The starting design was a 92-residue helical minibinder that laid its second helix across the strands and loops of its target, a cupin type-2 domain-containing protein from Pseudomonadota. All the structures here were computer models, and the effects on binding were predicted from them, not measured.

Target sequence: MAAAGPGADEHAPIKVTKAGSAASAAGPASYFTGTVRIDAPFQSDAPARVGGATVTFEPGARTAWHTHPLGQTLIVTAGAGRVQEWGKPAQEIRPGDIVWIPPGVKHWHGANATVAMSHIAIAEAVDGSPVTWLEQVSDAQYQGN

Starting binder: SEEERKARIKYKKQLKGVEEIMAKVLPVDLTGLPKEEKEKGLEIAEGILIAVMQLEYNAFWTWLRTGSKEAKKFADELEPYIEKLTEKMKAQ

At one end of that helix, binder Ile50, Met53 and Gln54 met the target stretch from Ser129 to Leu134. In the middle, binder Met53, Glu56 and Tyr57 gathered around target Tyr31. Farther along, binder Phe60, Trp61, Trp63, Leu64 and Arg65 covered a mostly nonpolar patch made of target Ala25, Pro28, Ile38, Pro41, Gln43 and Gly52. Each design was built on, and compared with, the best one so far, which I'll call the template.

The first mutation was Y57L. Binder Tyr57 sat against target Tyr31, Pro130, Val131 and Trp133, and its backbone hydrogen-bonded to Tyr31. With Y57L in place, the target was predicted to be engaged far worse than by the template. The model gave no reliable bound pose, so there were no new contacts to inspect. Leucine probably could not fill the space of a flat aromatic ring.

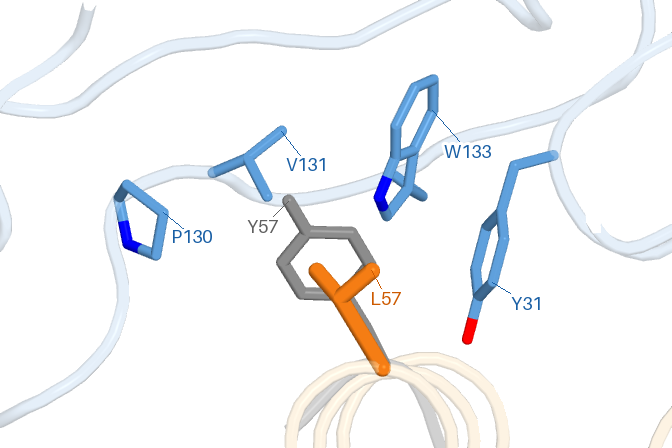
Y57L with target Tyr31, Pro130, Val131 and Trp133, showing the old side chain in gray, the new one in orange and the target residues in blue. In every panel, a dashed line is a polar contact in that particular model; some don't hold up in repeat predictions, and the text doesn't count them.

L64A shortened a leucine that rested on target Pro41. This mutation in the binder greatly weakened predicted binding. Again the binder could not be placed with confidence. Alanine suits a helix well, so lost nonpolar contact was a likelier cause than damage to the fold.

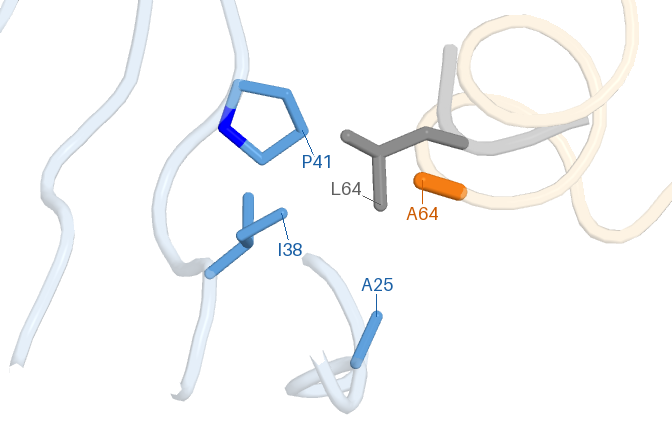
L64A with target Ala25, Ile38 and Pro41.

F60Y/L64E changed the phenylalanine lying on target Pro28 and Ile38, along with the leucine on Pro41. Computed against the template, the outcome was strongly negative for binding, and no dependable pose emerged. Both mutations brought polar groups to a greasy surface, where shedding water would be costly, but their effects could not be separated.

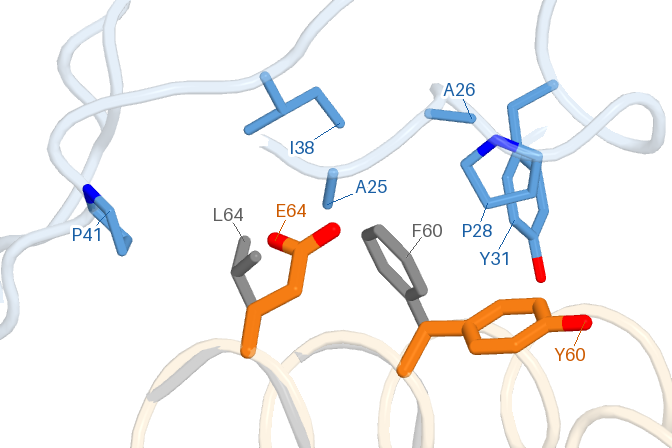
F60Y/L64E laid onto the earlier design's pose, with target Ala25, Ala26, Pro28, Tyr31, Ile38 and Pro41.

Y57F/L64A removed the hydroxyl from the ring beside target Tyr31 and Trp133 and trimmed the leucine on Pro41. In this variant, predicted recognition of the target was about the same, and the template stayed. Binder Phe57 kept the tyrosine's contacts, Ala64 only grazed target Pro41, and binder Phe60 picked up target Ala25. Since L64A alone had been so costly, Y57F appeared to offset it.

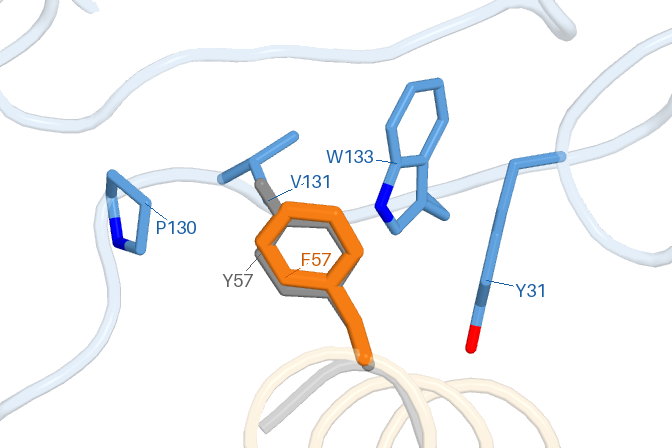
Y57F from the Y57F/L64A design, with target Tyr31, Pro130, Val131 and Trp133.

Y57F then came alone, changing only the tyrosine that touched target Tyr31, Pro130, Val131 and Trp133. With it in place, modelled engagement was far better, and this design became the template. Phe57 had the same partners and the same backbone hydrogen bond, so the contacts did not explain the gain. My reading is that the hydroxyl had been partly buried without a good partner, and phenylalanine kept the ring without that penalty.

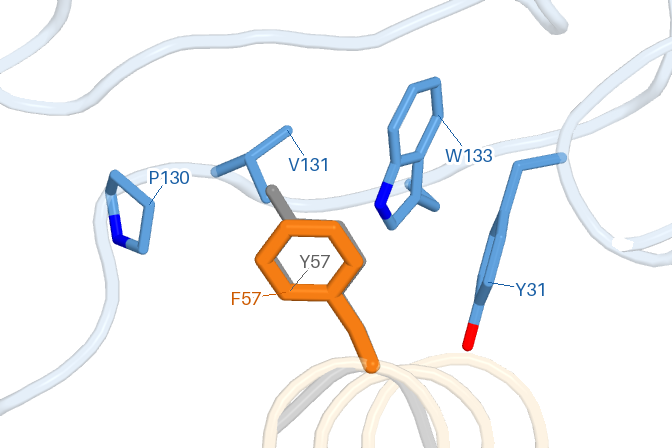
Y57F with target Tyr31, Pro130, Val131 and Trp133.

On the Y57F template, L64F put a ring in place of the leucine on target Pro41. The mutation weakened predicted binding, even though Phe64 reached target Ala25 and Ile38 as well as Pro41. Touching more residues did not mean fitting better. With alanine also disfavored, the site seemed to prefer a medium-sized nonpolar side chain.

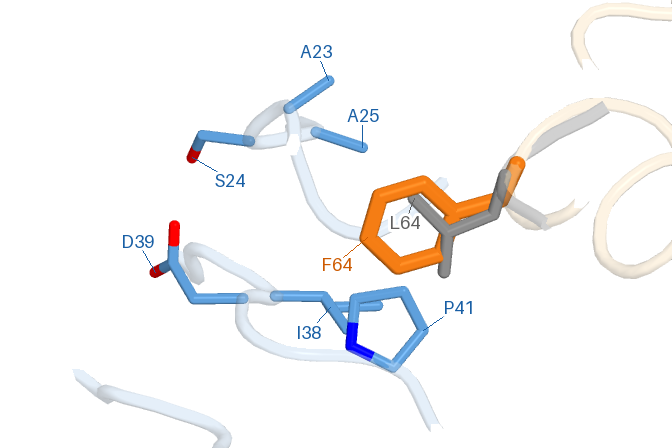
L64F with target Ala23, Ser24, Ala25, Ile38, Asp39 and Pro41.

M53Y/W61M replaced the methionine against target Tyr31 and Trp133, and the tryptophan that covered target Pro41 and Gly52 and hydrogen-bonded to Gln43. The computed outcome was strongly negative against the template. Tyr53 lay against target Ser30 and Tyr31 but left Trp133, while Met61 hardly reached the surface. Binder Phe57 and Ile82 also lost target Pro130 and Ser30, respectively, although binder Gln54, Phe60 and Leu64 gained contacts. Lost packing at either mutated site could have been responsible.

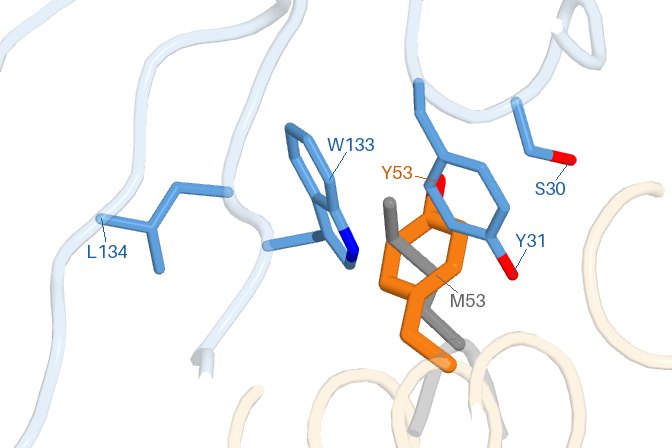
M53Y with target Ser30, Tyr31, Trp133 and Leu134.

I82L altered an isoleucine on the binder's third helix that leaned on target Ser30. In the I82L variant, recognition was predicted to be poorer. Leu82 only brushed Ser30. The two side chains are isomers, so the position of the branch probably mattered for reaching that loop or for packing within the binder.

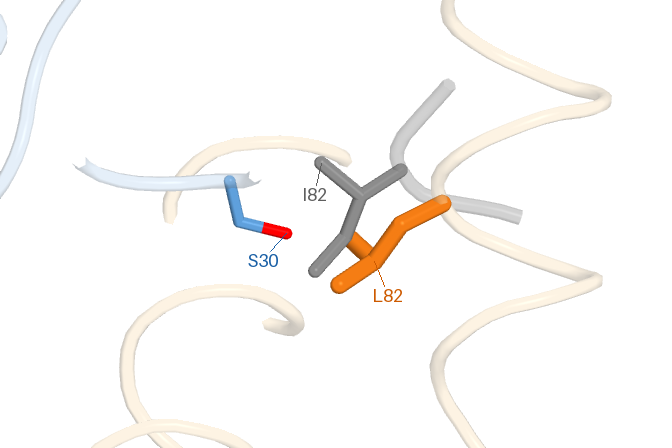
I82L with target Ser30.

F57I exchanged the ring among target Tyr31, Pro130, Val131 and Trp133 for a branched aliphatic group. With F57I in place, predicted engagement was far worse than the template's. Ile57 lost Pro130 and the backbone hydrogen bond to Tyr31. Binder Glu56 and Ile82 also let go of target Ser30, and binder Trp61 came off target Pro41. Together with Y57L, this suggested that hydrophobicity was not enough here and that a ring helped seat the whole helix.

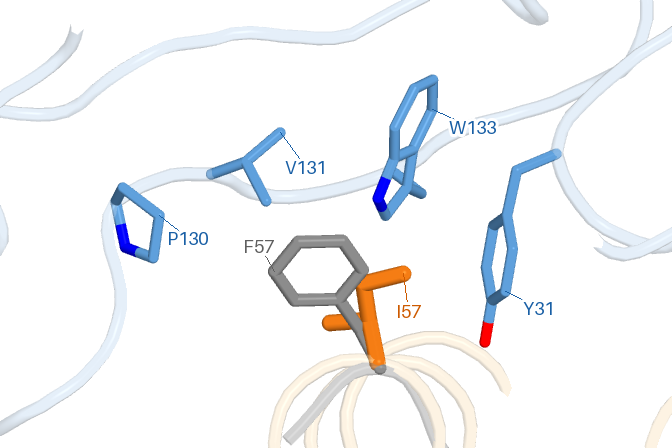
F57I with target Tyr31, Pro130, Val131 and Trp133.

R65Q replaced an arginine lying against target Gln43, near the end of the binding helix. This mutation left predicted binding essentially as it was and was not carried forward. Gln65 made the same contact, so the positive charge seemed to add little.

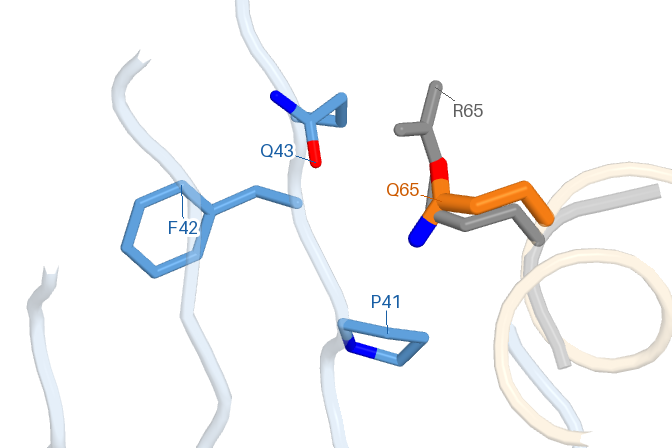
R65Q with target Pro41, Phe42 and Gln43.

M53K put a lysine where methionine had touched target Tyr31 and Trp133. Computed against the template, the outcome was positive for binding, and M53K joined Y57F in the new template. Lys53 kept the Trp133 contact and the backbone hydrogen bond to Tyr31, and added a hydrogen bond to the backbone of target Leu134. Its slender carbon chain likely stood in for methionine while its amine reached a carbonyl, something methionine had no donor for.

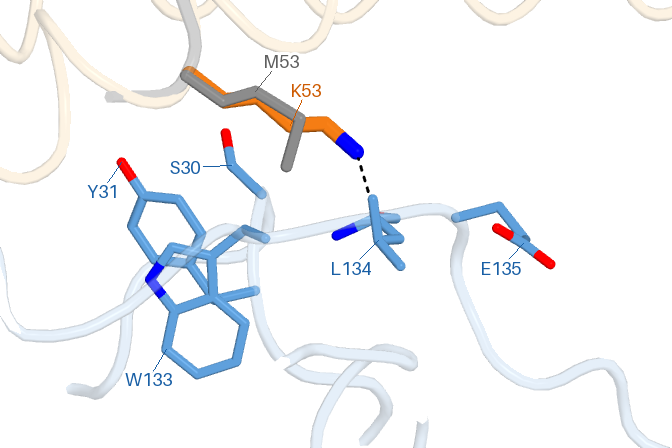
M53K with target Ser30, Tyr31, Trp133, Leu134 and Glu135.

K53Y/E56I changed that lysine, which linked target Tyr31, Trp133 and Leu134, and the glutamate that hydrogen-bonded to target Ser30 and Tyr31. In this variant, modelled recognition was far poorer, with no trustworthy pose. Isoleucine could not make glutamate's side-chain hydrogen bonds, and Tyr53 had now appeared in two poorly ranked designs, but neither mutation was isolated.

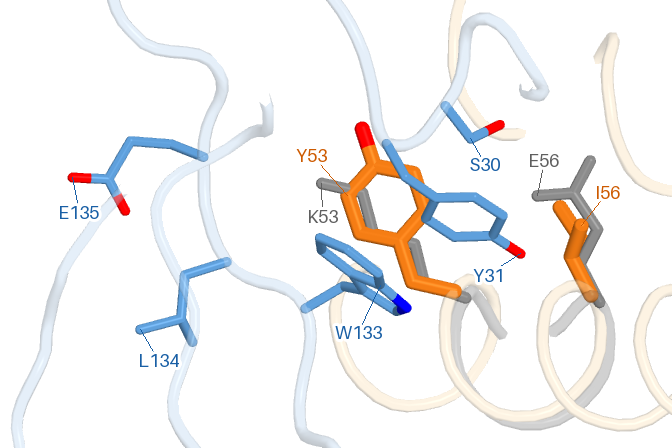
K53Y/E56I laid onto the earlier design's pose, with target Ser30, Tyr31, Trp133, Leu134 and Glu135.

I82M swapped the isoleucine on target Ser30 for a longer, unbranched residue. With I82M in place, the target was predicted to be engaged about as well as by the template, which was retained. Met82 skimmed target Ser30 and Tyr31. Binder Trp61 gained target Ala53, while binder Glu56 lost its hydrogen bond to Ser30 and binder Phe57 lost target Pro130. The contacts did not explain why methionine was tolerated when leucine was not, though its flexibility may have helped.

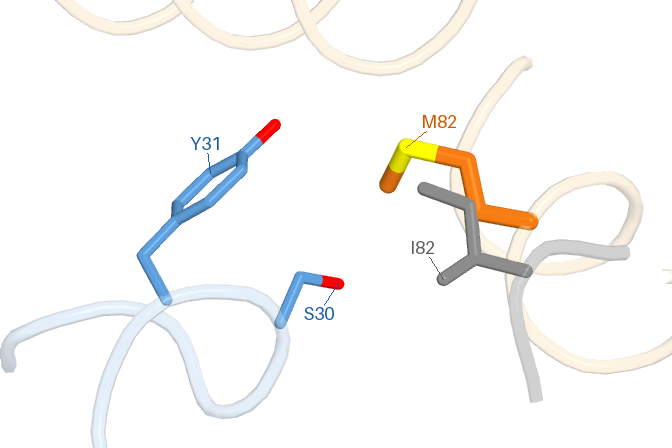
I82M with target Ser30 and Tyr31.

N58Y enlarged an asparagine on the binding helix that only just reached target Gly128. The mutation left expected binding about the same and was not kept. Tyr58 made no more contact than the asparagine had, so its ring probably faced mostly solvent.

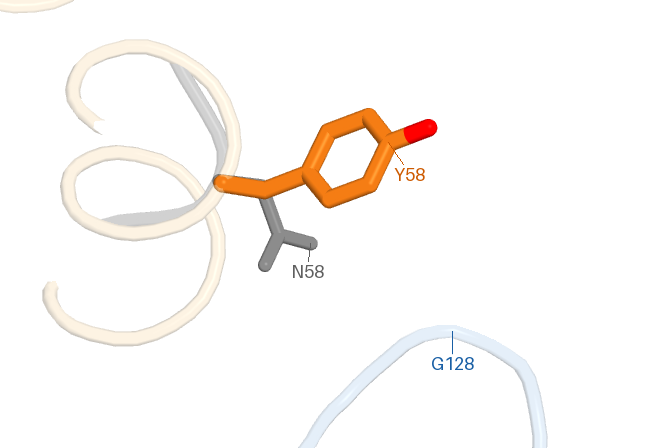
N58Y with target Gly128.

K53I/I82R replaced the lysine at target Tyr31, Trp133 and Leu134 and the isoleucine at target Ser30. The computed outcome was strongly negative for binding. Ile53 still touched Trp133 but made neither of the lysine's hydrogen bonds. Binder Ile50 left target Leu134, and binder Glu56 lost its hydrogen bond to Tyr31. These losses apparently outweighed a new hydrogen bond from Arg82 to Ser30, a contact between binder Leu64 and target Ile38, and the separation of binder Glu46 from like-charged target Glu135. Either mutation could have contributed.

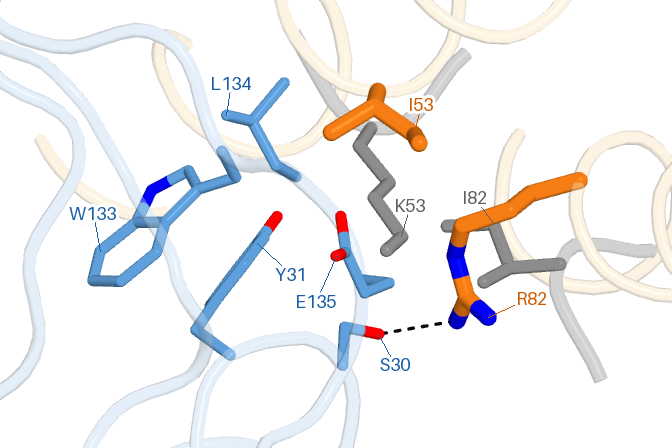
K53I/I82R with target Ser30, Tyr31, Trp133, Leu134 and Glu135.

Q54K/W61M changed a glutamine hydrogen-bonded to target Ser129 and the tryptophan on target Pro41, Gly52 and Gln43. In this variant, predicted recognition was better, and both mutations entered the template. Lys54 lay along target Thr132 and hydrogen-bonded to it, while Met61 only brushed target Pro41, Gly52 and Ala53. Binder Asn58 gained a hydrogen bond to the target Gly128 backbone, and binder Leu64 and Arg65 gained target Ile38 and Pro41, respectively. Binder Glu46 no longer sat near target Glu135, but the hydrogen bonds from binder Glu56 to target Ser30 and from the binder Phe57 backbone to target Tyr31 were lost. The helix seemed to have settled differently, and neither mutation could be credited alone.

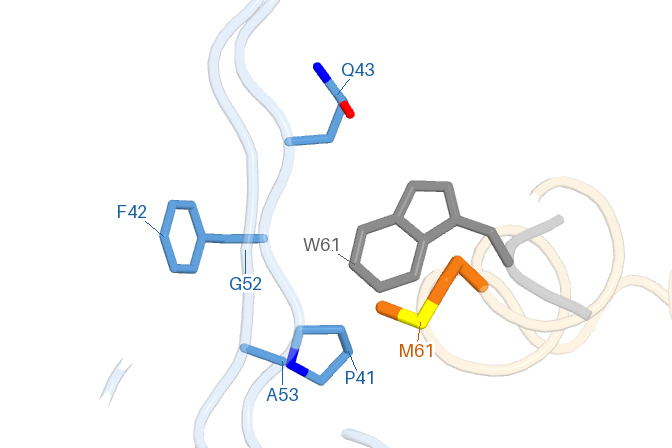
W61M with target Pro41, Phe42, Gln43, Gly52 and Ala53.

L33F/E56H changed a binder loop leucine with no consistent target contact and the glutamate that touched and hydrogen-bonded to target Tyr31. With both in place, modelled engagement was about equal to the template's, and neither was kept. Phe33 stayed off the interface. His56 preserved both Tyr31 interactions and added target Pro28, while binder Lys54 lost its hydrogen bond to target Thr132. A negative charge at position 56 therefore seemed dispensable.

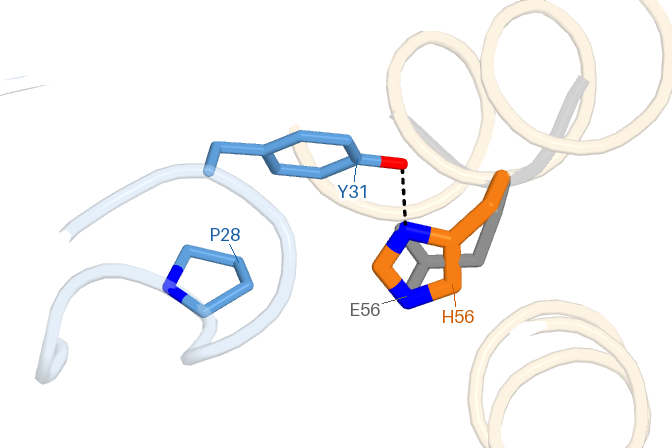
E56H with target Pro28 and Tyr31.

E56I/M61F replaced the same glutamate on target Tyr31 and the methionine that skimmed target Pro41, Gly52 and Ala53. The pair weakened predicted binding. Phe61 settled on Pro41 and Gly52, but Ile56 scarcely reached Tyr31, and binder Ile50 lost contact with target Thr132. Binder Phe57 regained its backbone hydrogen bond to Tyr31, and binder Glu79 formed one to target Ser30. Losing the polar partner at position 56 was a plausible cause, though the ring at 61 could not be ruled out.

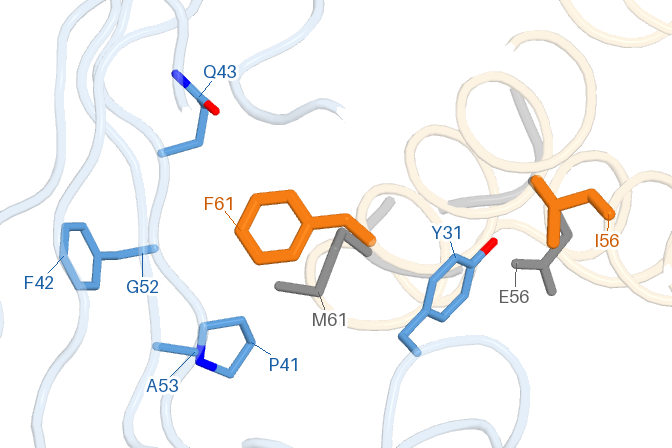
E56I/M61F with target Tyr31, Pro41, Phe42, Gln43, Gly52 and Ala53.

The best design overall was M53K/Q54K/Y57F/W61M. It had a confidently modelled interface and was predicted to bind far better than the start.

Final binder: SEEERKARIKYKKQLKGVEEIMAKVLPVDLTGLPKEEKEKGLEIAEGILIAVKKLEFNAFMTWLRTGSKEAKKFADELEPYIEKLTEKMKAQ

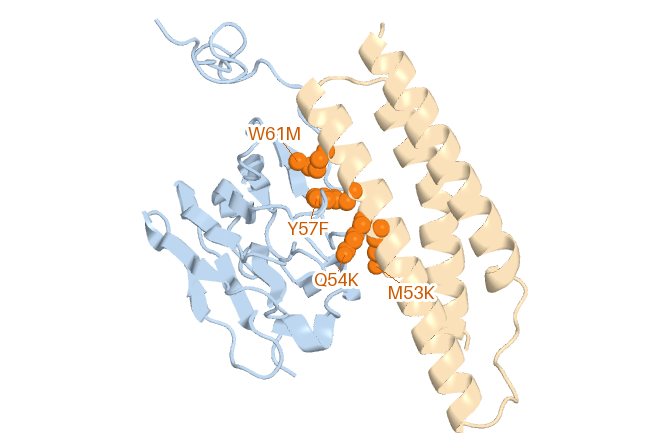
The whole final complex, with the target in pale blue, the binder in pale orange and the side chains that differ from the start as orange spheres.

For this target, the predictions favored a helix with a nonpolar center and hydrogen bonds around it. The clearest preference was for phenylalanine at binder position 57, against target Tyr31, Val131 and Trp133. Leucine suited position 64, over target Ile38 and Pro41, with binder Phe60 and Trp63 covering the neighboring surface around target Ala25 and binder Ile50 covering target Thr132 and Leu134. Lysine was favored at 53, where it could lie on target Trp133 and reach the Leu134 backbone. Lysine at 54 and methionine at 61 were supported only as a pair. Position 56 did best with a hydrogen-bonding partner for target Tyr31, either glutamate or histidine, while positions 58 and 65 each tolerated the one substitution tried.

The predictions argued against tyrosine or branched aliphatic residues at 57, alanine or phenylalanine at 64, and leucine at 82. On the weaker evidence of paired mutations, they also disfavored added polarity at 60 and 64, tyrosine or isoleucine at 53, and isoleucine at 56.